Side-chain changes in a minibinder against a bacterial acetyltransferase

The target is an acetyltransferase family protein from Micavibrio aeruginosavorus.

Target sequence: MPPSRSAAPITLRRARPSDCDALCGIEMRNFVHDRLSARQMASHMTNPNAEFWVATDRQTGMICGYVLVFFHAVRGARIYSVVADKAHRGKGIGRALMTKAITVTNARKTPRLWLEVRTRNKAAIALYEKLGFVPYRRVPAYYSDGADALKMLLNL

Starting binder sequence: EPLTERQRRILRLLDRYGFVDIDPSEVRSRDFEAYRKGDYVYIYLFGEVFVLSVSELKNYPELDDDFQ

The two are predicted to dock like this:
Amino acid sequence: MPPSRSAAPITLRRARPSDCDALCGIEMRNFVHDRLSARQMASHMTNPNAEFWVATDRQTGMICGYVLVFFHAVRGARIYSVVADKAHRGKGIGRALMTKAITVTNARKTPRLWLEVRTRNKAAIALYEKLGFVPYRRVPAYYSDGADALKMLLNL
Amino acid sequence: EPLTERQRRILRLLDRYGFVDIDPSEVRSRDFEAYRKGDYVYIYLFGEVFVLSVSELKNYPELDDDFQ
Repeated sequence: MPPSRSAAPITLRRARPSDCDALCGIEMRNFVHDRLSARQMASHMTNPNAEFWVATDRQTGMICGYVLVFFHAVRGARIYSVVADKAHRGKGIGRALMTKAITVTNARKTPRLWLEVRTRNKAAIALYEKLGFVPYRRVPAYYSDGADALKMLLNL
Repeated sequence: EPLTERQRRILRLLDRYGFVDIDPSEVRSRDFEAYRKGDYVYIYLFGEVFVLSVSELKNYPELDDDFQ
């Protein structure tokens, strides 16, 4: 029995204003510091230089993660945030969201995609390396709690 | 001379939004200046100038707040 056919658990779509309450819930569950506010989320849904996508559970329609990417003409694309909700672990949400970020970056003909990640988040770093991201800079005390960041780059 | 708290916050936001790609801890006050003049915000960093319109800045609310 092939388990892969029963494991199509999420779909991706653009974020919309009705998502704000669910997205704020995800922020509250997944972060103590550096949370996106409802005001920021709403603004980024209409920002022409942003791609804001949600992952939803295919069966329930519940939002289980999101990715937010900002685009610049010369510098390239920057993943501002990617979140796989803790309540939905083990569903490949992080990989799906990162794949979406790469897809929209390619669709916009943008040759550089970069991000920051906490140096201690080894699972995320391993995922990003498998996707072809390469570390290029460590930034001390980057996050508001004093944690260091690792900057990583994907050339497309 | 070290950056003021406001300068550090603006610079970090510029990096987070992707307008620049830097290590904020390496920037001194002589390297960075940001101010609004009329309908534009001017950002000097390491001798380069970036200009944002006030209308564009509204798409970035945390950053917009620092220039009101």

All structures and binding outcomes described here are computed, not measured.

The mutant N59D+D65E is a far poorer predicted binder than the starting design, which serves as the baseline. Binder Asn59, in the second helix, rests against target Asn47 and makes backbone hydrogen bonds to it and Ser43. Binder Asp65, in the third helix, forms a salt bridge with target Arg39. The mutant cannot be placed reliably on the target, so its contacts are unknown. A new charge beside neutral residues or a lengthened salt bridge could be responsible.

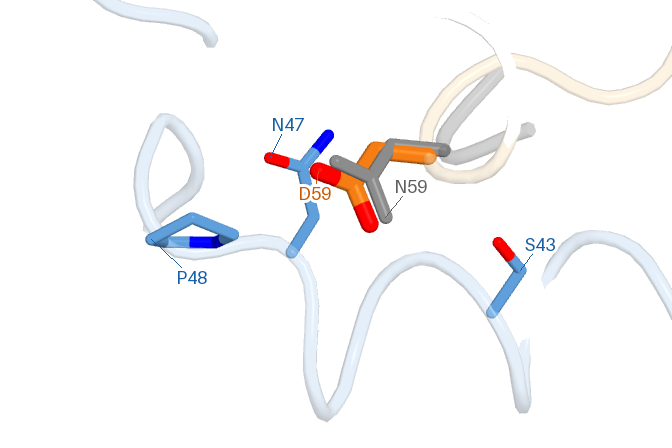
N59D beside target Ser43, Asn47 and Pro48, with the old side chain gray, the new one orange and the target's residues blue. Each close-up shows one of several predicted models, with close polar atoms joined by dashes; the text counts only contacts that most of the models share.

With R16N+E62Y, computed binding goes down sharply. Arg16, in the binder's first helix, lies against target Tyr80 and Tyr142 and hydrogen-bonds to Tyr80, while binder Glu62 hydrogen-bonds to target Gln40. No dependable complex emerges. Asparagine probably lacks the reach to cover those rings, and tyrosine may be too bulky to replace the glutamate.

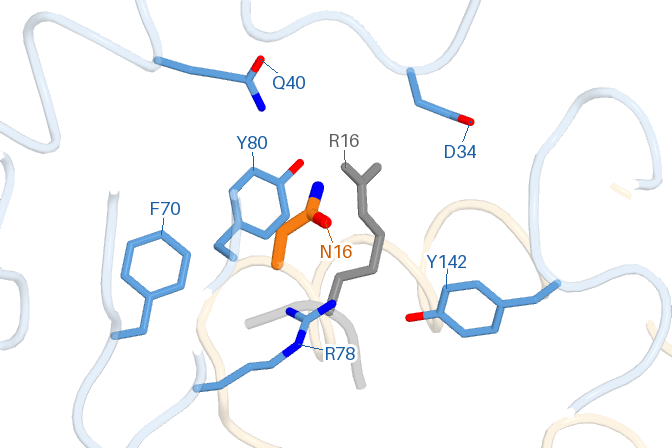
R16N with target Phe70, Arg78, Tyr80 and Tyr142.

Predicted binding is much weaker for G18A+Y60L, whose position on the target is uncertain. Binder Gly18 follows the first helix and makes a backbone hydrogen bond to target His72. Glycine fits spaces and backbone angles that other residues cannot, so even a methyl group may disturb this loop. Leucine at binder position 60 also removes an aromatic ring that lies against target Phe70.

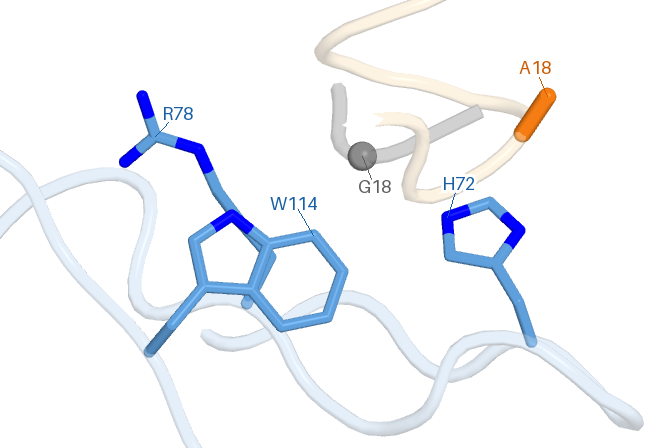
G18A, laid onto the baseline pose, near target His72, Arg78 and Trp114.

R12E+G18S+E62M is computed to be highly unfavorable. Binder Arg12, in the first helix, pairs with target Asp34 and hydrogen-bonds to the backbone of target Tyr142. Glutamate would bring a like charge toward Asp34, methionine is ill suited to Glu62's hydrogen bond with target Gln40, and the loop again loses its glycine. With no clear binding mode, these effects cannot be separated.

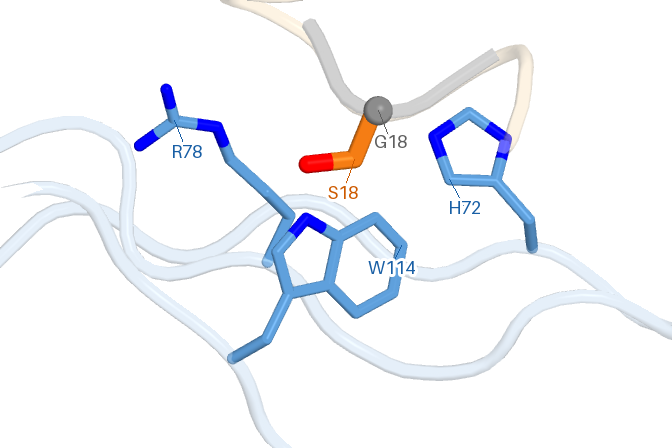
G18S, laid onto the baseline pose, near target His72, Arg78 and Trp114.

Computed binding also goes down steeply with E56K+P61Y, and no trustworthy arrangement is found. Binder Glu56 only grazes target Asn49, whereas binder Pro61, in the third helix, sits against Arg39, Gln40 and Ser43 on a target helix. Tyrosine may overfill a place suited to compact proline, though the charge reversal could also matter.

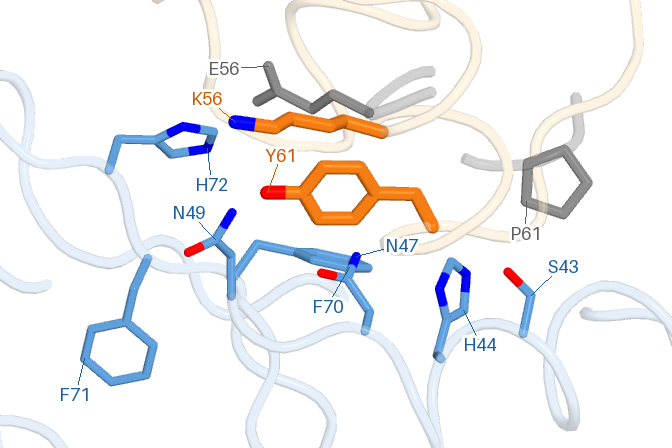
P61Y and E56K, laid onto the baseline pose, with target Ser43, His44, Asn49 and Phe70.

The mutant Y17F+F19Y+V20A is a much poorer predicted binder. Binder Tyr17 nestles among target His44, Phe70 and Tyr80. In the following loop, Phe19 lies on target His72 and Val20 brushes target Arg75 and Trp114. The mutations merely remove a hydroxyl, add another and trim a side chain, yet the complex becomes uncertain. The old contacts do not explain so large an effect.

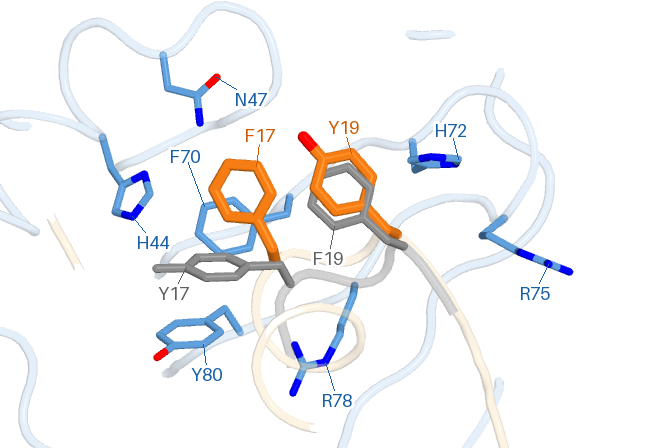
Y17F and F19Y among target His44, Phe70, His72 and Tyr80.

For D15F+P24W+K58Y, predicted binding is far weaker, with no credible placement. Binder Asp15, in the first helix, forms a salt bridge with target Lys151 and a hydrogen bond with target Tyr142, despite lying near the target's acidic Glu116. Phenylalanine can make neither bond, which is a plausible cost. Binder Pro24 and Lys58 have only glancing contacts, but large rings there could add crowding.

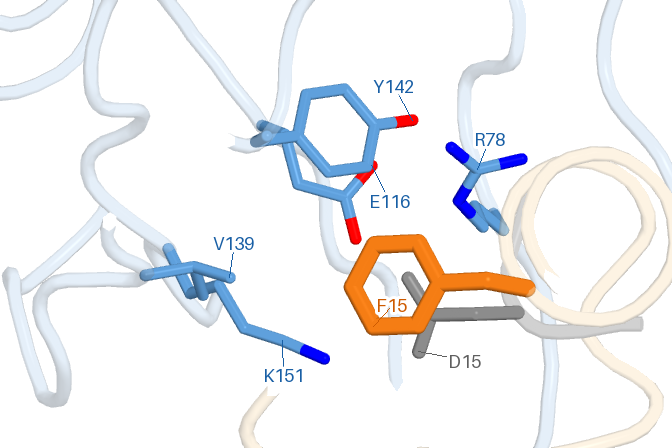
D15F with target Arg78, Glu116, Tyr142 and Lys151.

F19G+P24F is computed to be very unfavorable and leaves the binding mode unresolved. Glycine removes the binder ring that covers target His72 and, next to Gly18, probably loosens the loop that hydrogen-bonds to target His72 and Arg75. The other mutation enlarges a loop residue that only skims target Val139.

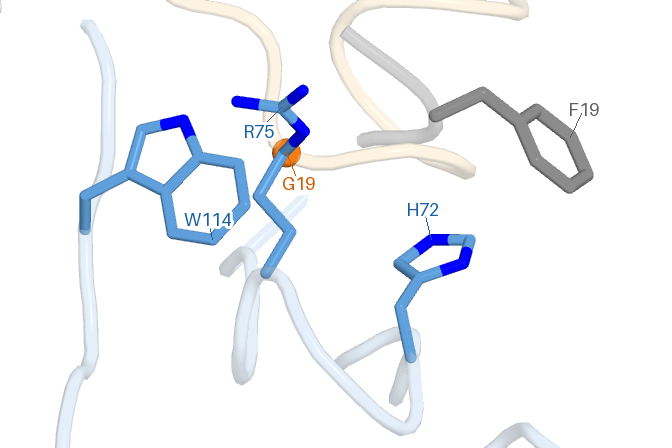
F19G, laid onto the baseline pose, beside target His72, Arg75 and Trp114.

With D15Y+R16D+I22K, computed binding goes far down and the binder finds no convincing position. Tyrosine gives up Asp15's charge pairing with target Lys151, and aspartate is probably too short to replace Arg16 on target Tyr80 and Tyr142. Binder Ile22 hydrogen-bonds to Lys151 through its backbone, so lysine there might also be repelled.

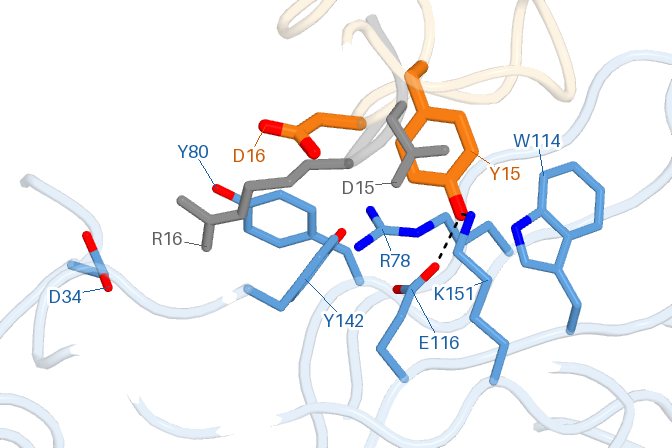
D15Y and R16D with target Arg78, Tyr80, Tyr142 and Lys151.

Predicted binding is stronger with N59F+D66L. Where binder Asn59 leaned on target Asn47 alone, Phe59 spreads over Thr46, Asn47 and Pro48, and its backbone hydrogen-bonds to target Ser43 and His44. Binder Tyr60 gains a hydrogen bond to target Asn47, while binder Tyr17 loses its packing against His44. A broad ring plausibly suits the nonpolar parts of this threonine and proline. Position 66 has no lasting target contact before or after, but its contribution cannot be excluded. Both mutations are carried into the new baseline.

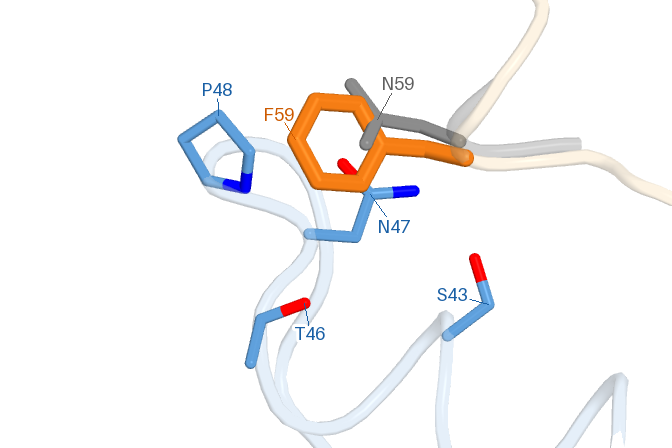
N59F with target Ser43, Thr46, Asn47 and Pro48.

Against this baseline, P24F+V51E is a far poorer predicted binder. Binder Pro24 now rests on target Tyr142, but Phe24 in this mutant only grazes target Val139. Binder Arg16 gains a salt bridge to target Asp34. Neither valine nor glutamate at position 51 holds a target contact. Since it lies in the binder's third strand, a charge there may unsettle the fold, a cost that interface contacts would not reveal.

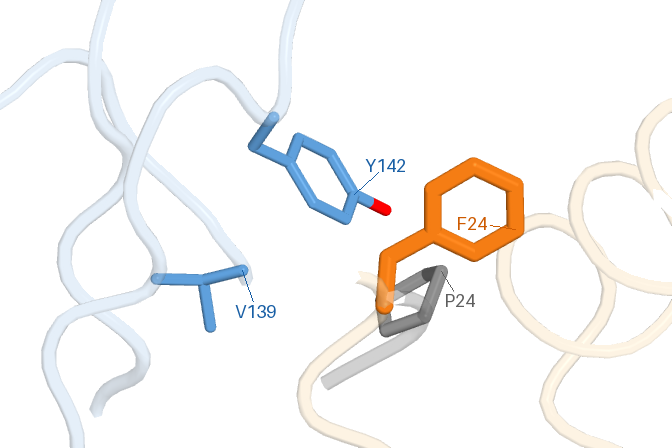
P24F near target Val139 and Tyr142.

F19L+D21W+Y60N is computed to be strongly unfavorable, and no reliable complex forms. Binder Asp21, a loop residue, makes salt bridges with target Arg137 and Lys151 and a hydrogen bond with target Tyr136. Tryptophan would put a large neutral ring in this basic patch. The binder also loses the ring of Phe19 from target His72 and that of Tyr60 from target His44 and Phe70.

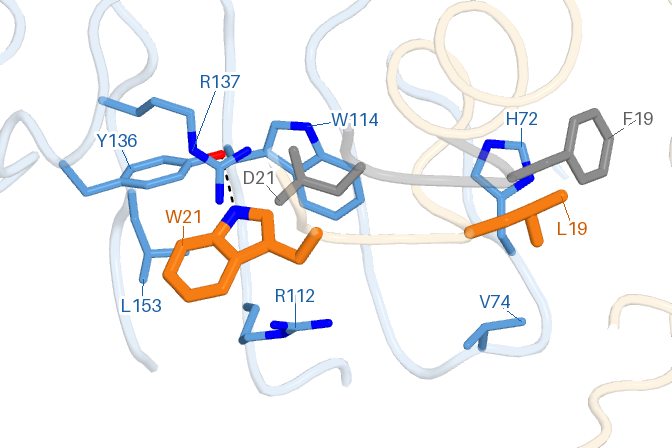
D21W and F19L with target His72, Trp114, Tyr136 and Arg137.

Computed binding goes down heavily for F59T+D65Q, whose placement is in doubt. Threonine offers much less surface than binder Phe59 to target Thr46, Asn47 and Pro48. Glutamine stays polar but lacks the charge that binder Asp65 presents to target Arg39. Either loss could contribute.

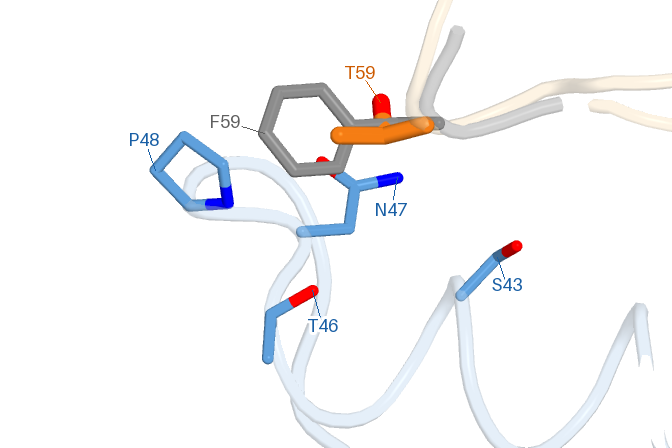
F59T beside target Ser43, Thr46, Asn47 and Pro48.

Predicted binding is much weaker with Y17Q+F59I+E62F, again without a well-defined complex. In the baseline, binder Tyr17 lies against target Phe70 and Tyr80, and both it and binder Glu62 hydrogen-bond to target Gln40. Glutamine lacks the ring, and Phe62 lacks a polar tip. Isoleucine keeps position 59 hydrophobic, but its branched shape may match the patch around target Pro48 less well.

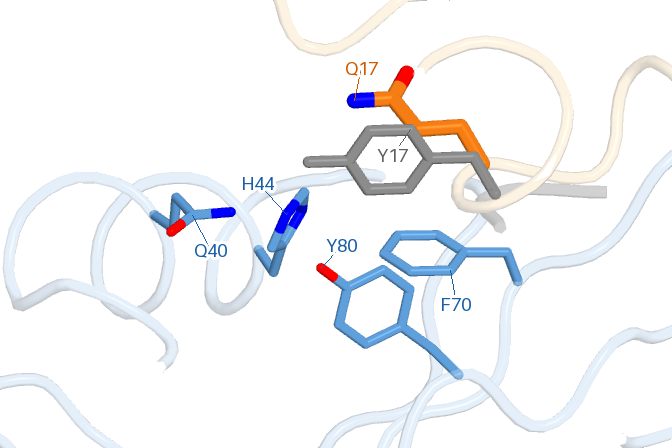
Y17Q, laid onto the baseline pose, with target Gln40, His44, Phe70 and Tyr80.

The mutant V20P+S25T+Y60W is a far poorer predicted binder with no settled position. Binder Val20 and Ser25 touch the target only lightly, but proline constrains the backbone between Phe19 and Asp21, which both engage it. Tryptophan stays aromatic yet may not fit where binder Tyr60 meets target His44, Asn47 and Phe70.

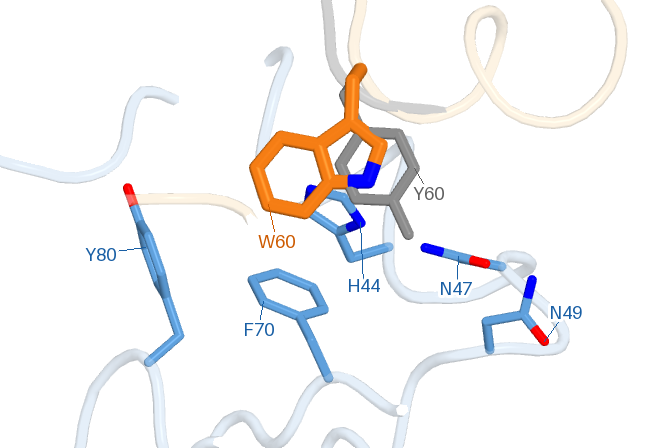
Y60W among target His44, Asn47, Phe70 and Tyr80.

With R16M+P24V, computed binding goes down, though the complex remains defined. Like arginine, binder Met16 packs against target Tyr80 and makes a backbone hydrogen bond to target Arg78, but it no longer reaches Tyr142. Val24 loses proline's contact with that same target tyrosine, and binder Asp15 loses its hydrogen bond to it. Binder Asp21 also comes near the like charge of target Glu116. Releasing Tyr142 is a likely source of the decline.

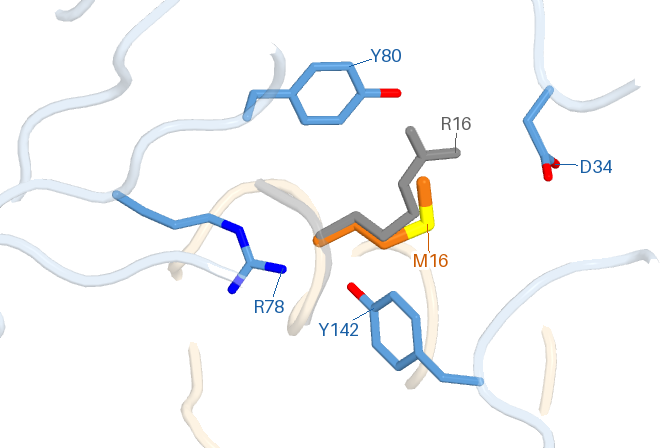
R16M with target Asp34, Arg78, Tyr80 and Tyr142.

Y17S+D65M is computed to be unfavorable. Binder Ser17 keeps the contact with target Phe70 and the backbone hydrogen bond to His72, but gives up tyrosine's contacts with target Tyr80 and Gln40. Met65 has no steady partner in place of the salt bridge to target Arg39. Binder Pro24 leaves target Tyr142, and Asp21 nears target Glu116. Because the complex survives, losing this ring or this salt bridge need not cause the larger declines seen earlier.

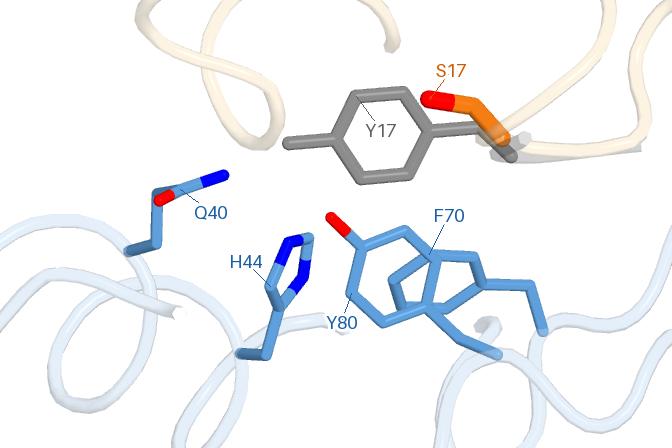
Y17S with target Gln40, His44, Phe70 and Tyr80.

For Y17Q+K58R+Y60H, predicted binding is far weaker and the pose cannot be trusted. Lysine to arginine is a mild change at a binder position that just brushes target Ser43. The other mutations replace both binder tyrosines that rest on target Phe70 with smaller, more polar groups, and this combined loss may be more than the interface tolerates.

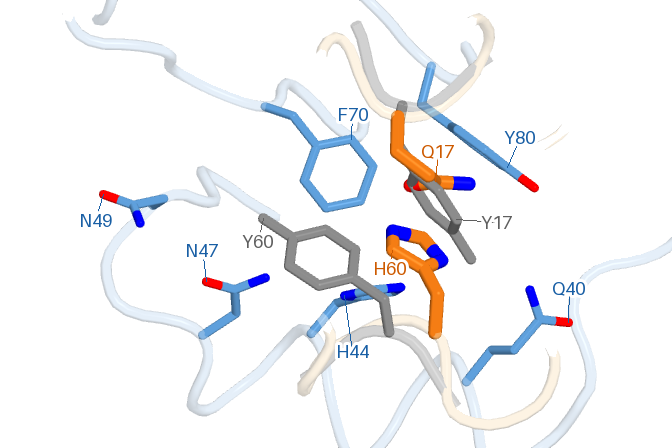
Y17Q and Y60H, laid onto the baseline pose, with target Gln40, His44, Phe70 and Tyr80.

Computed binding goes up with P24F+R30S+S55E. Binder Phe24 rests on target Tyr142 as proline did, while positions 30 and 55 remain without steady target contacts. Binder Arg12 now packs against target Tyr142 and Ser144, and binder Arg8 hydrogen-bonds to the backbone of target Ala141. The binder loses hydrogen bonds from Tyr17 to Gln40 and from the Arg16 backbone to Arg78, along with Asp23's contact with Val139. A closer fit around the Tyr142 loop may explain the gain. P24F also appears in two much poorer predicted binders, however, so it cannot be credited alone. All three mutations are kept.

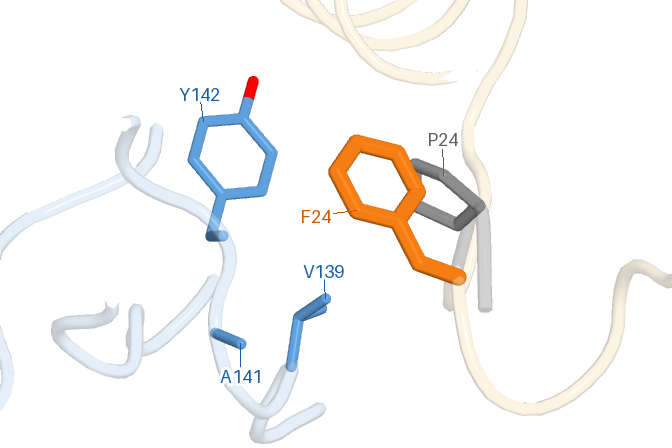
P24F beside target Val139, Ala141 and Tyr142.

The best design is therefore P24F+R30S+S55E+N59F+D66L. Its predicted binding is far stronger than that of the starting design, and its interface is modelled with confidence.

Final binder sequence: EPLTERQRRILRLLDRYGFVDIDFSEVRSSDFEAYRKGDYVYIYLFGEVFVLSVEELKFYPELDDLFQ

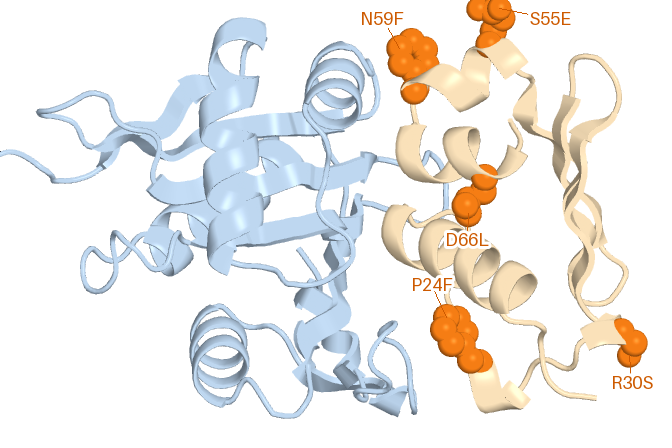
The whole final complex, with the target pale blue, the binder pale orange and side chains that differ from the start shown as orange spheres.

The predictions favor a binder that covers the target's rings and answers its positive charges. Aromatic side chains suit binder position 17 against target His44, Phe70 and Tyr80, position 19 against His72, position 60 against Phe70, and position 59 over Thr46, Asn47 and Pro48. Target Tyr142 is well served by Arg12, Asp15 and a ring at position 24, and target Tyr80 by the long side chain of Arg16. Aspartates at binder positions 15, 21 and 65 pair with target Arg78 and Lys151, Arg137 and Lys151, and Arg39, respectively. Compact Pro61 and polar Glu62 fit the target helix bearing Gln40 and His44.

The predictions disfavor removing those acidic groups, shrinking the contacting rings, replacing Gly18, and putting a bulky residue at position 61 or a charge at position 51. Even similar side chains are not assured substitutes. Since every mutant combines several mutations, these preferences are inferences about each position, and whether any of the designs binds in practice is unknown.